The target is a YdhG-like domain-containing protein from Hydrogenophaga.

Target sequence: MKMVLTSATNPDEYMACLGGWQHSYAQALRSVVRSAAPELEERLKWGHIVYFAHGPVLLIRAEPTRVLFGFWEGQRLRHIEPRLRPGGKYQMATLELKEGTPFLHETAVRLVTEAAQLARHEPRADLQVS

Starting minibinder sequence: QSLFDDDDPQFSIFINAYIRAKRQGMSDAEVLRDLSEMFTRRELRRLQRLLRRYRRRHRREFRRLLRRQ

Predicted structure:
């Protein structure tokens, strides 16, 4: 629903603004990214935590009723996590974590590992769709 | 109040990024250029249509969000 109101300027400040179950999910996801894909650069951008290689790879965003774990190439990751919701016809897909949603650490590791591999090997000619 | 298309994660991410940038003083052109790093051109066209619909249906809330510090 609404913008998360924050004065945060970096990921650590962003985390400090979170509490309760949102903090728990966001902290766990952040830890997974650091361990599974340490080469990704963590920034606060567009009002949430975003991880970059050459371009954006994945994001972590806390909202009042959910935590979002979003992937720029997320449609290519749905075989790992079928709960990823496409954000349109193609490309971005997002996992929603609400209070009580089962979240498997191993699945998160596989998502991040594959997302980082896709970002490393993303072909320039991937737009040969027709 | 919050069940408008903002349950859509992509639109939720978009509208929050848009509002944040506008509150920082960016023009619409500057915001959309910045968001082109996040969304494809096709996605941005769809999200802009959803934004126009949101603005019409939630005019007072939208104005309030743009004025907050």
């Amino acid at each position: 629903m609404k913008m998360v109101l924050t004065s945060a300027t970096n990921p650590d400040e962003y985390m400090a603004c979170l509490g309760g179950w949102q903090h728990s999910y966001a902290q766990a996801l952040r830890s997974v990214v650091r361990s599974a894909a340490p080469e990704l650069e963590e920034r606060l951008k567009w009002g949430h935590i975003v991880y970059f290689a050459h371009g954006p790879v994945l994001l972590i965003r806390a909202e009042p009723t959910r935590v979002l774990f979003g992937f720029w190439e997320g449609q290519r990751l749905r075989h790992i996590e079928p709960r990823l919701r496409p954000g349109g016809k193609y490309q971005m897909a997002t996992l929603e974590l609400k209070e009580g949603t089962p979240f498997l650490h191993e699945t998160a590791v596989r998502l991040v590992t594959e997302a980082a591999q896709l970002a490393r090997h993303e072909p320039r000619a991937d737009l040969q769709v027709s | 109040q919050s069940l408008f298309d903002d349950d859509d994660p992509q639109f939720s991410i978009f509208i929050n990024a848009y509002i944040r940038a506008k509150r920082q003083g960016m023009s619409d052109a500057e915001v959309l250029r910045d968001l082109s790093e996040m969304f494809t051109r096709r996605e941005l066209r769809r999200l802009q249509r959803l934004l126009r619909r949101y603005r019409r249906r939630h005019r007072r809330e939208f104005r309030r969000l743009l004025r907050r510090q």

Every structure and binding outcome here is a computer prediction, and none has been measured.

## Round 1

What does p.Ser2Ile/p.Ser12His/p.Asn16Met do to the starting binder? Predicted affinity is much lower. In the binder's first helix, Ser12 hydrogen-bonds to target Glu63, and Asn16 to target Arg61 and the Val4 backbone; Ser2 has no steady partner. Larger side chains may disrupt this polar patch, but the variant has no reliable pose and no single mutation can be blamed.

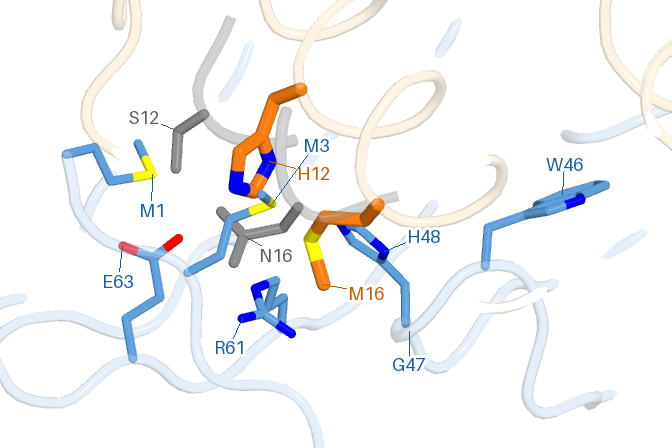
Binder p.Asn16Met and p.Ser12His near target Met3, Arg61 and Glu63, with old side chains gray, new ones orange and target residues blue. Throughout, dashed lines are the polar contacts of just the one model drawn; the text follows the consensus of the predictions, so the two can differ.

## Round 2

How does p.Met38Phe, in the second helix, compare with the current lead, still the starting design? It has lower predicted affinity. Binder Met38 rests against target Trp46 and Trp72. The mutant cannot be placed with confidence, but a flexible methionine plausibly fits these tryptophans better than a rigid ring does.

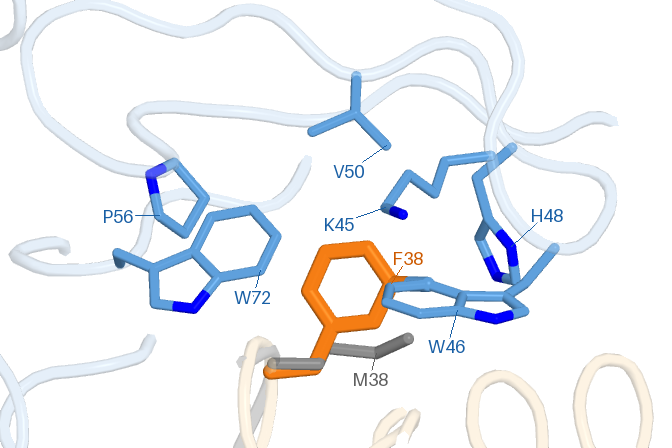
Binder p.Met38Phe beside target Trp46, His48 and Trp72.

## Round 3

What follows from p.Ile13Phe in the first helix? Predicted affinity is lower. Binder Ile13 nestles against target His48, Leu59 and Leu68. Phenylalanine is also hydrophobic, so size or shape may be the obstacle, though no dependable pose emerges to confirm it.

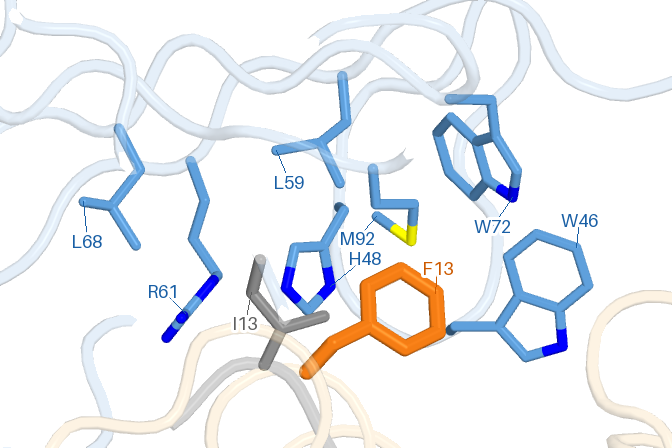
Binder p.Ile13Phe among target His48, Leu59 and Leu68.

## Round 4

How does the binder fare with p.Ser12Ala/p.Ala17Met/p.Met38Ile? Its predicted affinity is far lower. The binder loses the hydroxyl that bonds to target Glu63, while both Ala17 and Met38, which touch target Trp46, change shape. Crowding at that tryptophan is possible, but the pose is uncertain and the effects cannot be separated.

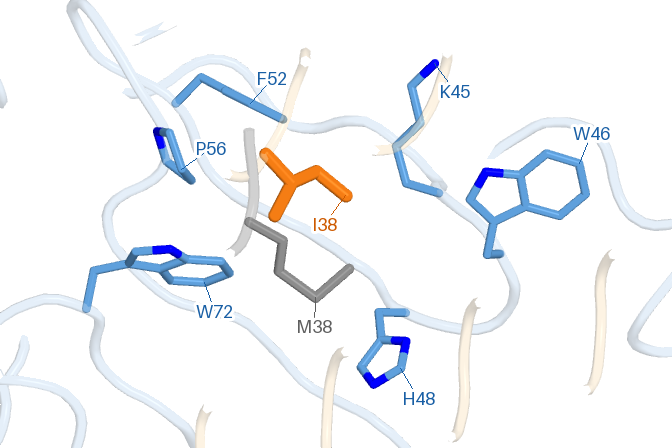
Binder p.Met38Ile near target Trp46, His48 and Trp72.

## Round 5

What is the effect of p.Leu35Phe/p.Thr40Ile/p.Glu61Gly? Much lower affinity is predicted. Binder Leu35 only grazes target Trp46, Glu61 brushes target Met1 and Lys2, and Thr40 has no steady partner. These faint contacts do not explain the result, and the variant has no trustworthy pose. Glycine could weaken the binder's fourth helix, but that is conjecture.

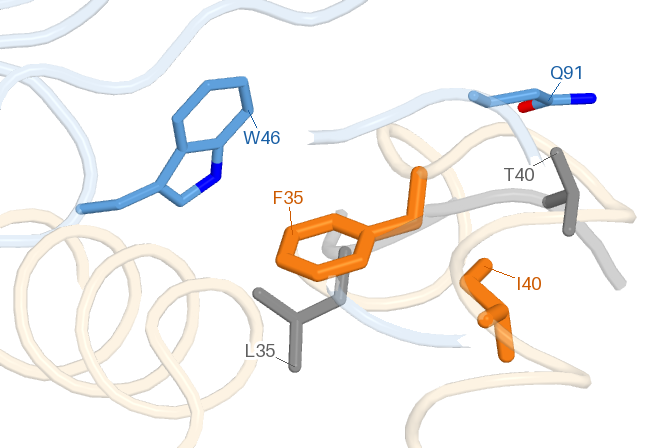
Binder p.Thr40Ile and p.Leu35Phe, overlaid on the earlier design's pose, with target Trp46 and Gln91.

## Round 6

Where does p.Pro9Asn, at the start of the first helix, leave the design? Predicted affinity ends up lower. Binder Pro9 lies against target Leu68, Arg85 and Thr94. A polar amide probably replaces that nonpolar surface poorly, although the mutant's placement is unresolved.

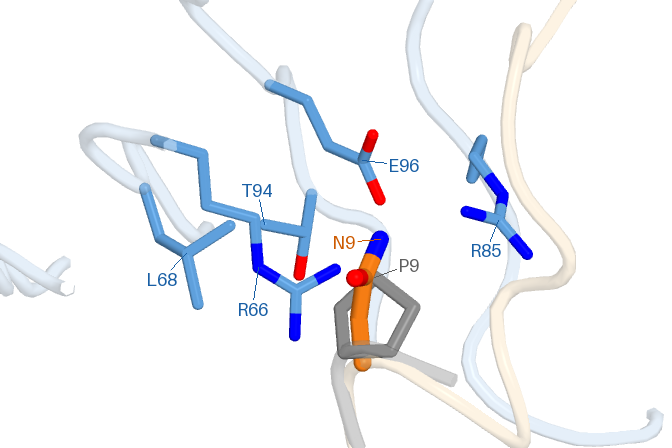
Binder p.Pro9Asn, overlaid on the earlier design's pose, near target Leu68, Arg85 and Thr94.

## Round 7

What happens with p.Ser12Gly alone? Predicted affinity is lower than the current lead's. Glycine cannot make binder Ser12's side-chain hydrogen bond to target Glu63, and it also tends to loosen helices. With no reliable pose, either explanation could apply.

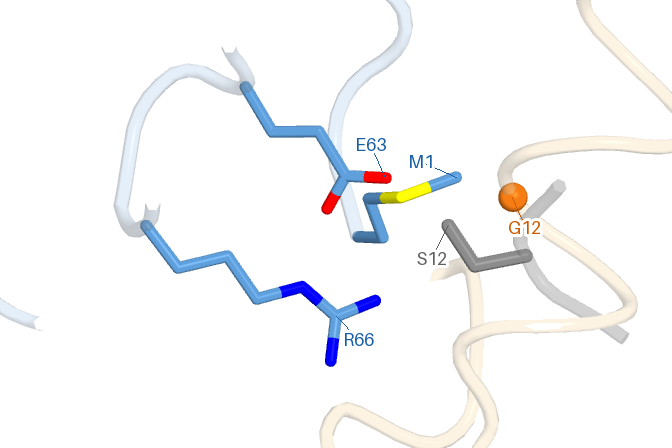
Binder p.Ser12Gly near target Glu63 and Arg66.

## Round 8

And what about p.Asn16Ser alone? Predicted affinity is much higher, and this variant becomes the current lead. Binder Asn16 packs against target Met3 and Arg61 and hydrogen-bonds to Arg61 and the Val4 backbone. Serine keeps only the hydrogen bond to Arg61. Lost contacts cannot by themselves explain the gain; perhaps a smaller polar side chain lets the helix settle more comfortably.

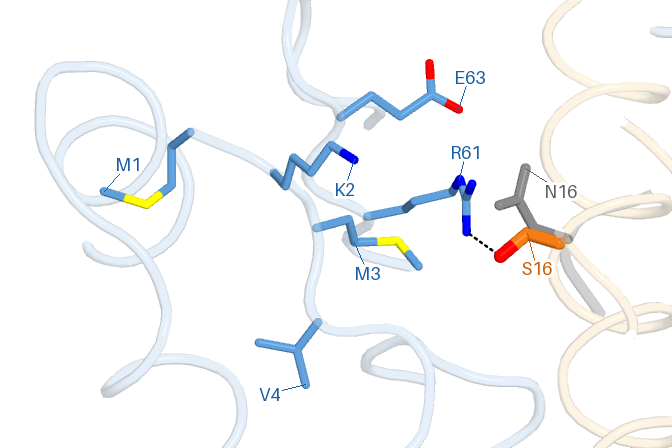
Binder p.Asn16Ser beside target Met3, Val4 and Arg61.

## Round 9

With Ser16 carried forward, what does p.Asp7Tyr do in the binder's opening loop? It gives lower predicted affinity. Both residues hydrogen-bond through their backbone to target Arg66, so the contacts leave the drop unexplained. Aspartate's negative charge may be useful near that arginine.

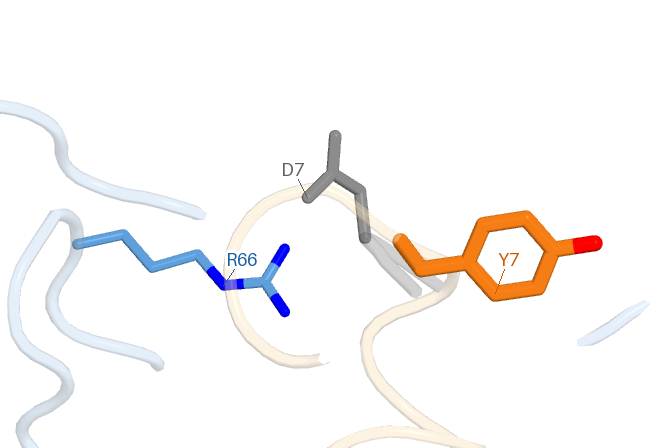
Binder p.Asp7Tyr next to target Arg66.

## Round 10

How does p.Glu37Trp in the second helix turn out? Predicted affinity is far lower. Binder Glu37 forms a salt bridge with target Lys45 and leans on Trp46. Tryptophan gives up the bridge, keeps Trp46 and reaches target Gly55, Pro56 and Leu127. The pose shifts, and the binder loses contacts from Asp7 to target Arg66, Pro9 to Thr94 and Ile13 to Leu59. The bulky ring seems to gain local packing at the expense of the fit elsewhere.

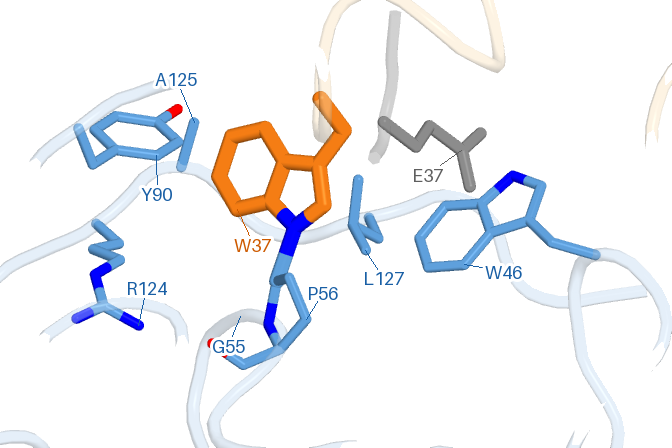
Binder p.Glu37Trp with target Trp46, Gly55, Pro56 and Leu127.

## Round 11

What comes of p.Asp7Glu/p.Ile13Glu/p.Arg20Ser? The result is much lower predicted affinity, with a shifted pose. Binder position 7 loses its backbone bond to target Arg66, and position 20 loses touch with target Gly47. Glu13 hydrogen-bonds to target His48 and stays against Leu68 but leaves Leu59. Placing a charge against a leucine is probably costly, though this round does not isolate it.

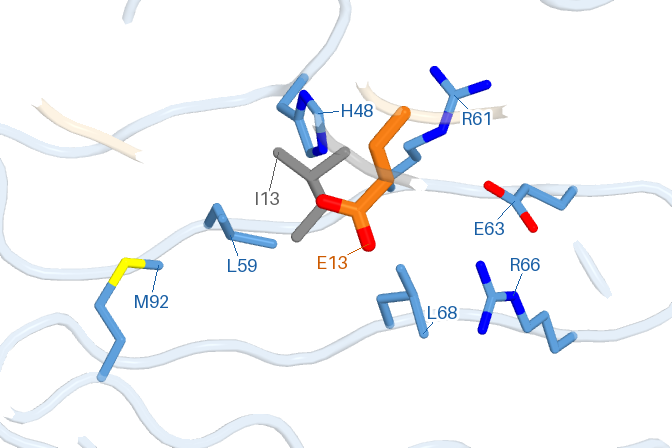
Binder p.Ile13Glu among target His48, Leu59 and Leu68.

## Round 12

How does p.Asp34Tyr/p.Glu43Lys/p.Arg46Lys compare with the current lead? Predicted affinity is much lower. Binder Asp34 hydrogen-bonds to target Trp46, Glu43 touches target Tyr90, and binder Arg46 has no steady partner. Removing both acids may be unfavorable near target Lys45 and Lys89, but there is no dependable pose to test that idea.

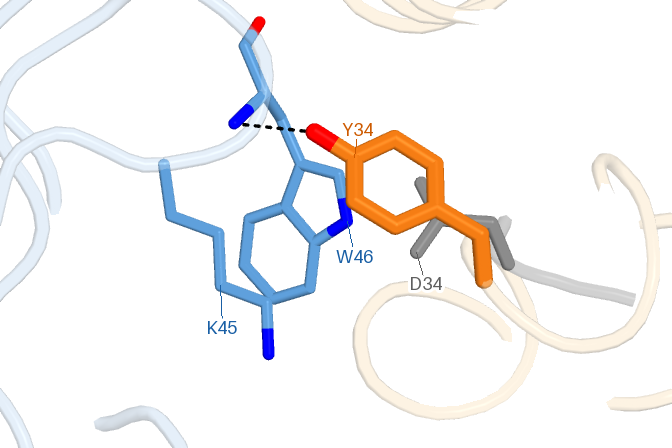
Binder p.Asp34Tyr near target Lys45 and Trp46.

## Round 13

What does p.Arg20Asn/p.Phe39Tyr/p.Arg42Tyr change? Predicted affinity is about the same, and the current lead stays. Binder Asn20 only skims target Gly47, position 39 leaves target Met92, and position 42 leaves target Tyr90. Removing binder Arg42 also removes a positive charge near target Lys89, while binder Asp34 gains a salt bridge to target Lys45. Gains and losses may cancel.

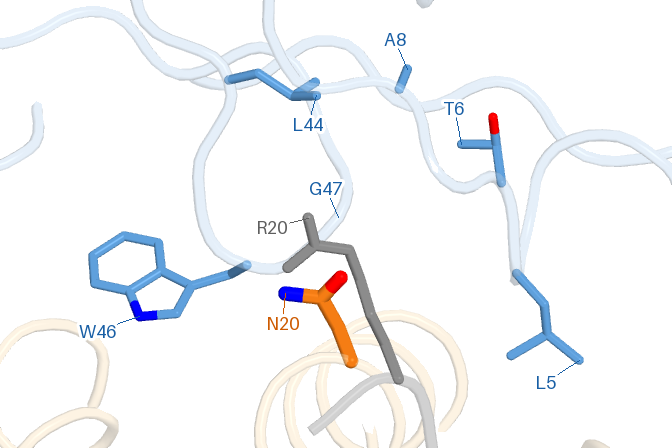
Binder p.Arg20Asn near target Trp46 and Gly47.

## Round 14

What is the outcome of p.Asp6Phe/p.Pro9Ile/p.Arg55Glu? Predicted affinity is higher, so all three mutations pass into the current lead. Binder Phe6 makes a backbone hydrogen bond to target Arg66, which Asp6 only brushed. Ile9 keeps proline's contact with target Leu68 and trades Thr94 for Glu96. Position 55 has no steady partner either way.

The pose shifts, bringing binder Ser12 and Ile13 into contact with target Arg61, while Ile13 leaves target Leu59. Binder Asp34 replaces Glu37 in the salt bridge to target Lys45. A nonpolar residue at 9 makes sense after the asparagine result, but no mutation here can take sole credit.

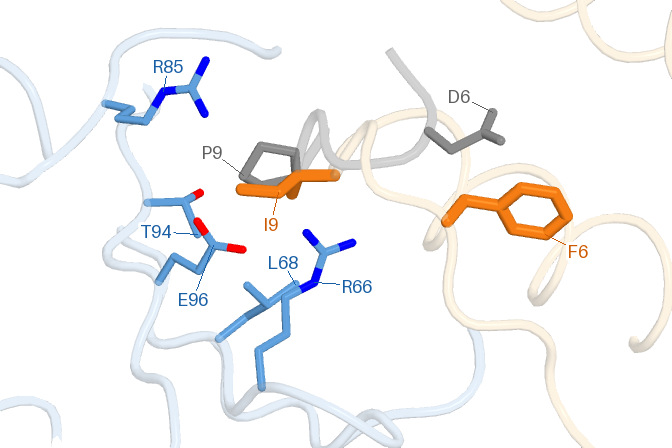
Binder p.Pro9Ile and p.Asp6Phe with target Arg66, Leu68 and Glu96.

## Round 15

How does p.Leu35Asp affect the second helix's binding? Lower affinity is predicted. In the current lead, binder Leu35 packs against target Trp46, whereas aspartate scarcely reaches it. Hydrogen bonds from binder Asp34 to target Trp46 and from Glu37 to Tyr90 also vanish. Leucine's nonpolar contact likely steadies its neighbors too.

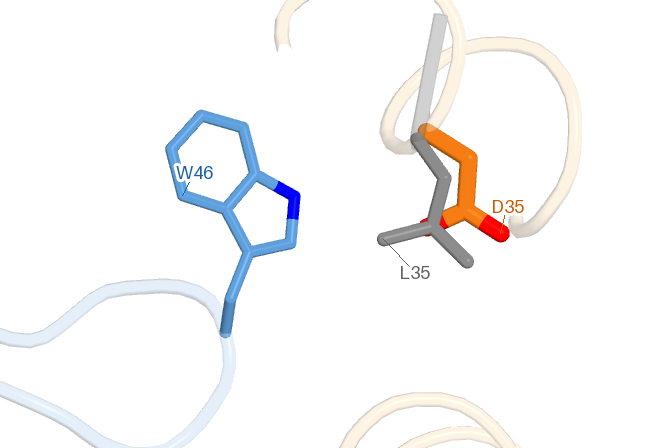
Binder p.Leu35Asp beside target Trp46.

## Round 16

What happens with p.Asp7Arg/p.Ala17Gly/p.Arg20Ser? Predicted affinity comes out far lower. Binder Arg7 loses the backbone bond to target Arg66, perhaps through charge repulsion. Gly17 exchanges alanine's packing on target Trp46 for a backbone hydrogen bond. Ser20 lacks the bonds that binder Arg20 now makes to the backbone of target Thr6 and Ala8. Any of these could contribute.

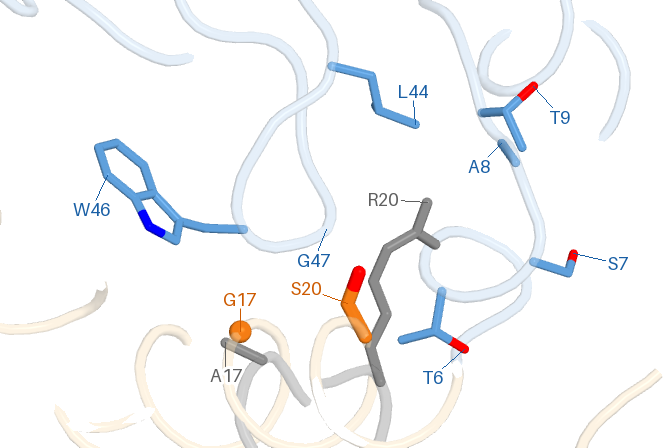
Binder p.Arg20Ser and p.Ala17Gly near target Thr6, Ala8 and Trp46.

## Round 17

What does p.Glu43Gln, in the third helix, do? Predicted affinity is much lower. Binder Glu43 sits against target Gly88 and hydrogen-bonds to its backbone, while glutamine makes only glancing contact with Gly88 and Lys89. Binder Ile13 also loses target Leu68, and Glu37 its bond to target Tyr90. Since the two side chains are similar in size, the charged carboxylate appears to be what holds this loop.

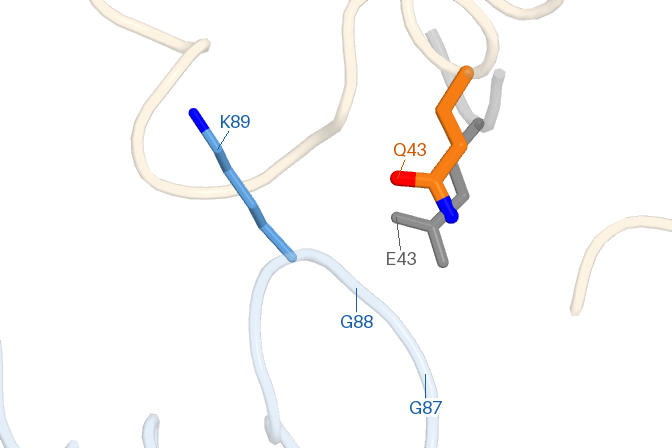
Binder p.Glu43Gln beside target Gly87, Gly88 and Lys89.

## Round 18

How does p.Ser12Gly/p.Arg20Ser/p.Glu37Ala fare? It has far lower predicted affinity, and the pose moves. Binder Gly12 keeps its backbone bond to target Arg61 but loses Glu63. Ser20 lacks the bonds to target Thr6 and Ala8, and Ala37 gives up packing on target Trp46 and hydrogen bonds to Trp72 and Tyr90. New hydrogen bonds elsewhere apparently do not compensate, though each mutation's share is unknown.

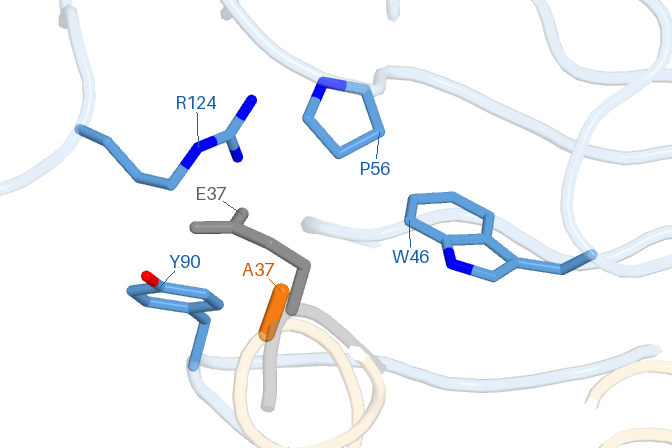
Binder p.Glu37Ala near target Trp46, Pro56 and Tyr90.

## What the target wants

The best design is the round 14 lead, p.Asp6Phe/p.Pro9Ile/p.Asn16Ser/p.Arg55Glu. It has a confidently modelled interface and much higher predicted affinity than the start.

Final sequence: QSLFDFDDIQFSIFISAYIRAKRQGMSDAEVLRDLSEMFTRRELRRLQRLLRRYERRHRREFRRLLRRQ

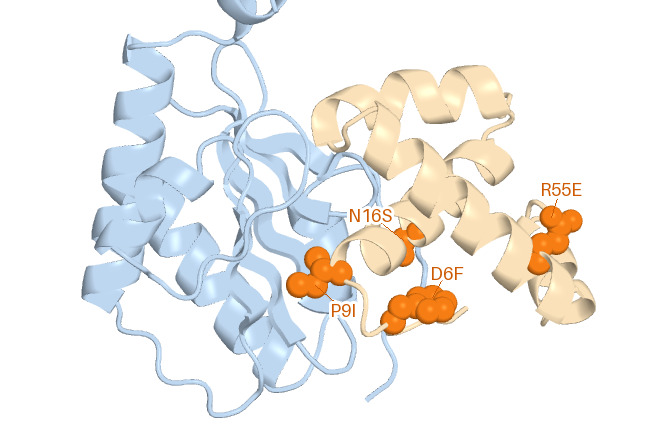
The final complex, with the target pale blue, the binder pale orange and side chains that differ from the start as orange spheres.

Along the binder's first helix, the predictions favor nonpolar side chains of moderate size at 9 and 13, against target Leu68, and serines at 12 and 16, bonding to target Glu63 and Arg61. Ser16 is the only gain traced to a single mutation. Just before the helix, the backbone of binder Phe6 and Asp7 holds target Arg66, and aspartate is preferred at 7. Binder Arg20 reaches the backbone of target Thr6 and Ala8, but its individual value is untested.

Target Trp46 is the other focus, surrounded by binder Ala17, Leu35, Glu37 and Met38. Here the predictions favor leucine at 35 and flexible methionine at 38. Acidic binder residues supply the polar links: Asp34 to target Lys45 and Trp46, Glu37 to Tyr90, and Glu43 to the Gly88 backbone.

The predictions disfavor aromatic rings at binder positions 7, 13, 37 and 38, asparagine at 9, glycine at 12, aspartate at 35 and loss of the charge at 43. A side chain's fit appears to count for more than how many target residues it touches.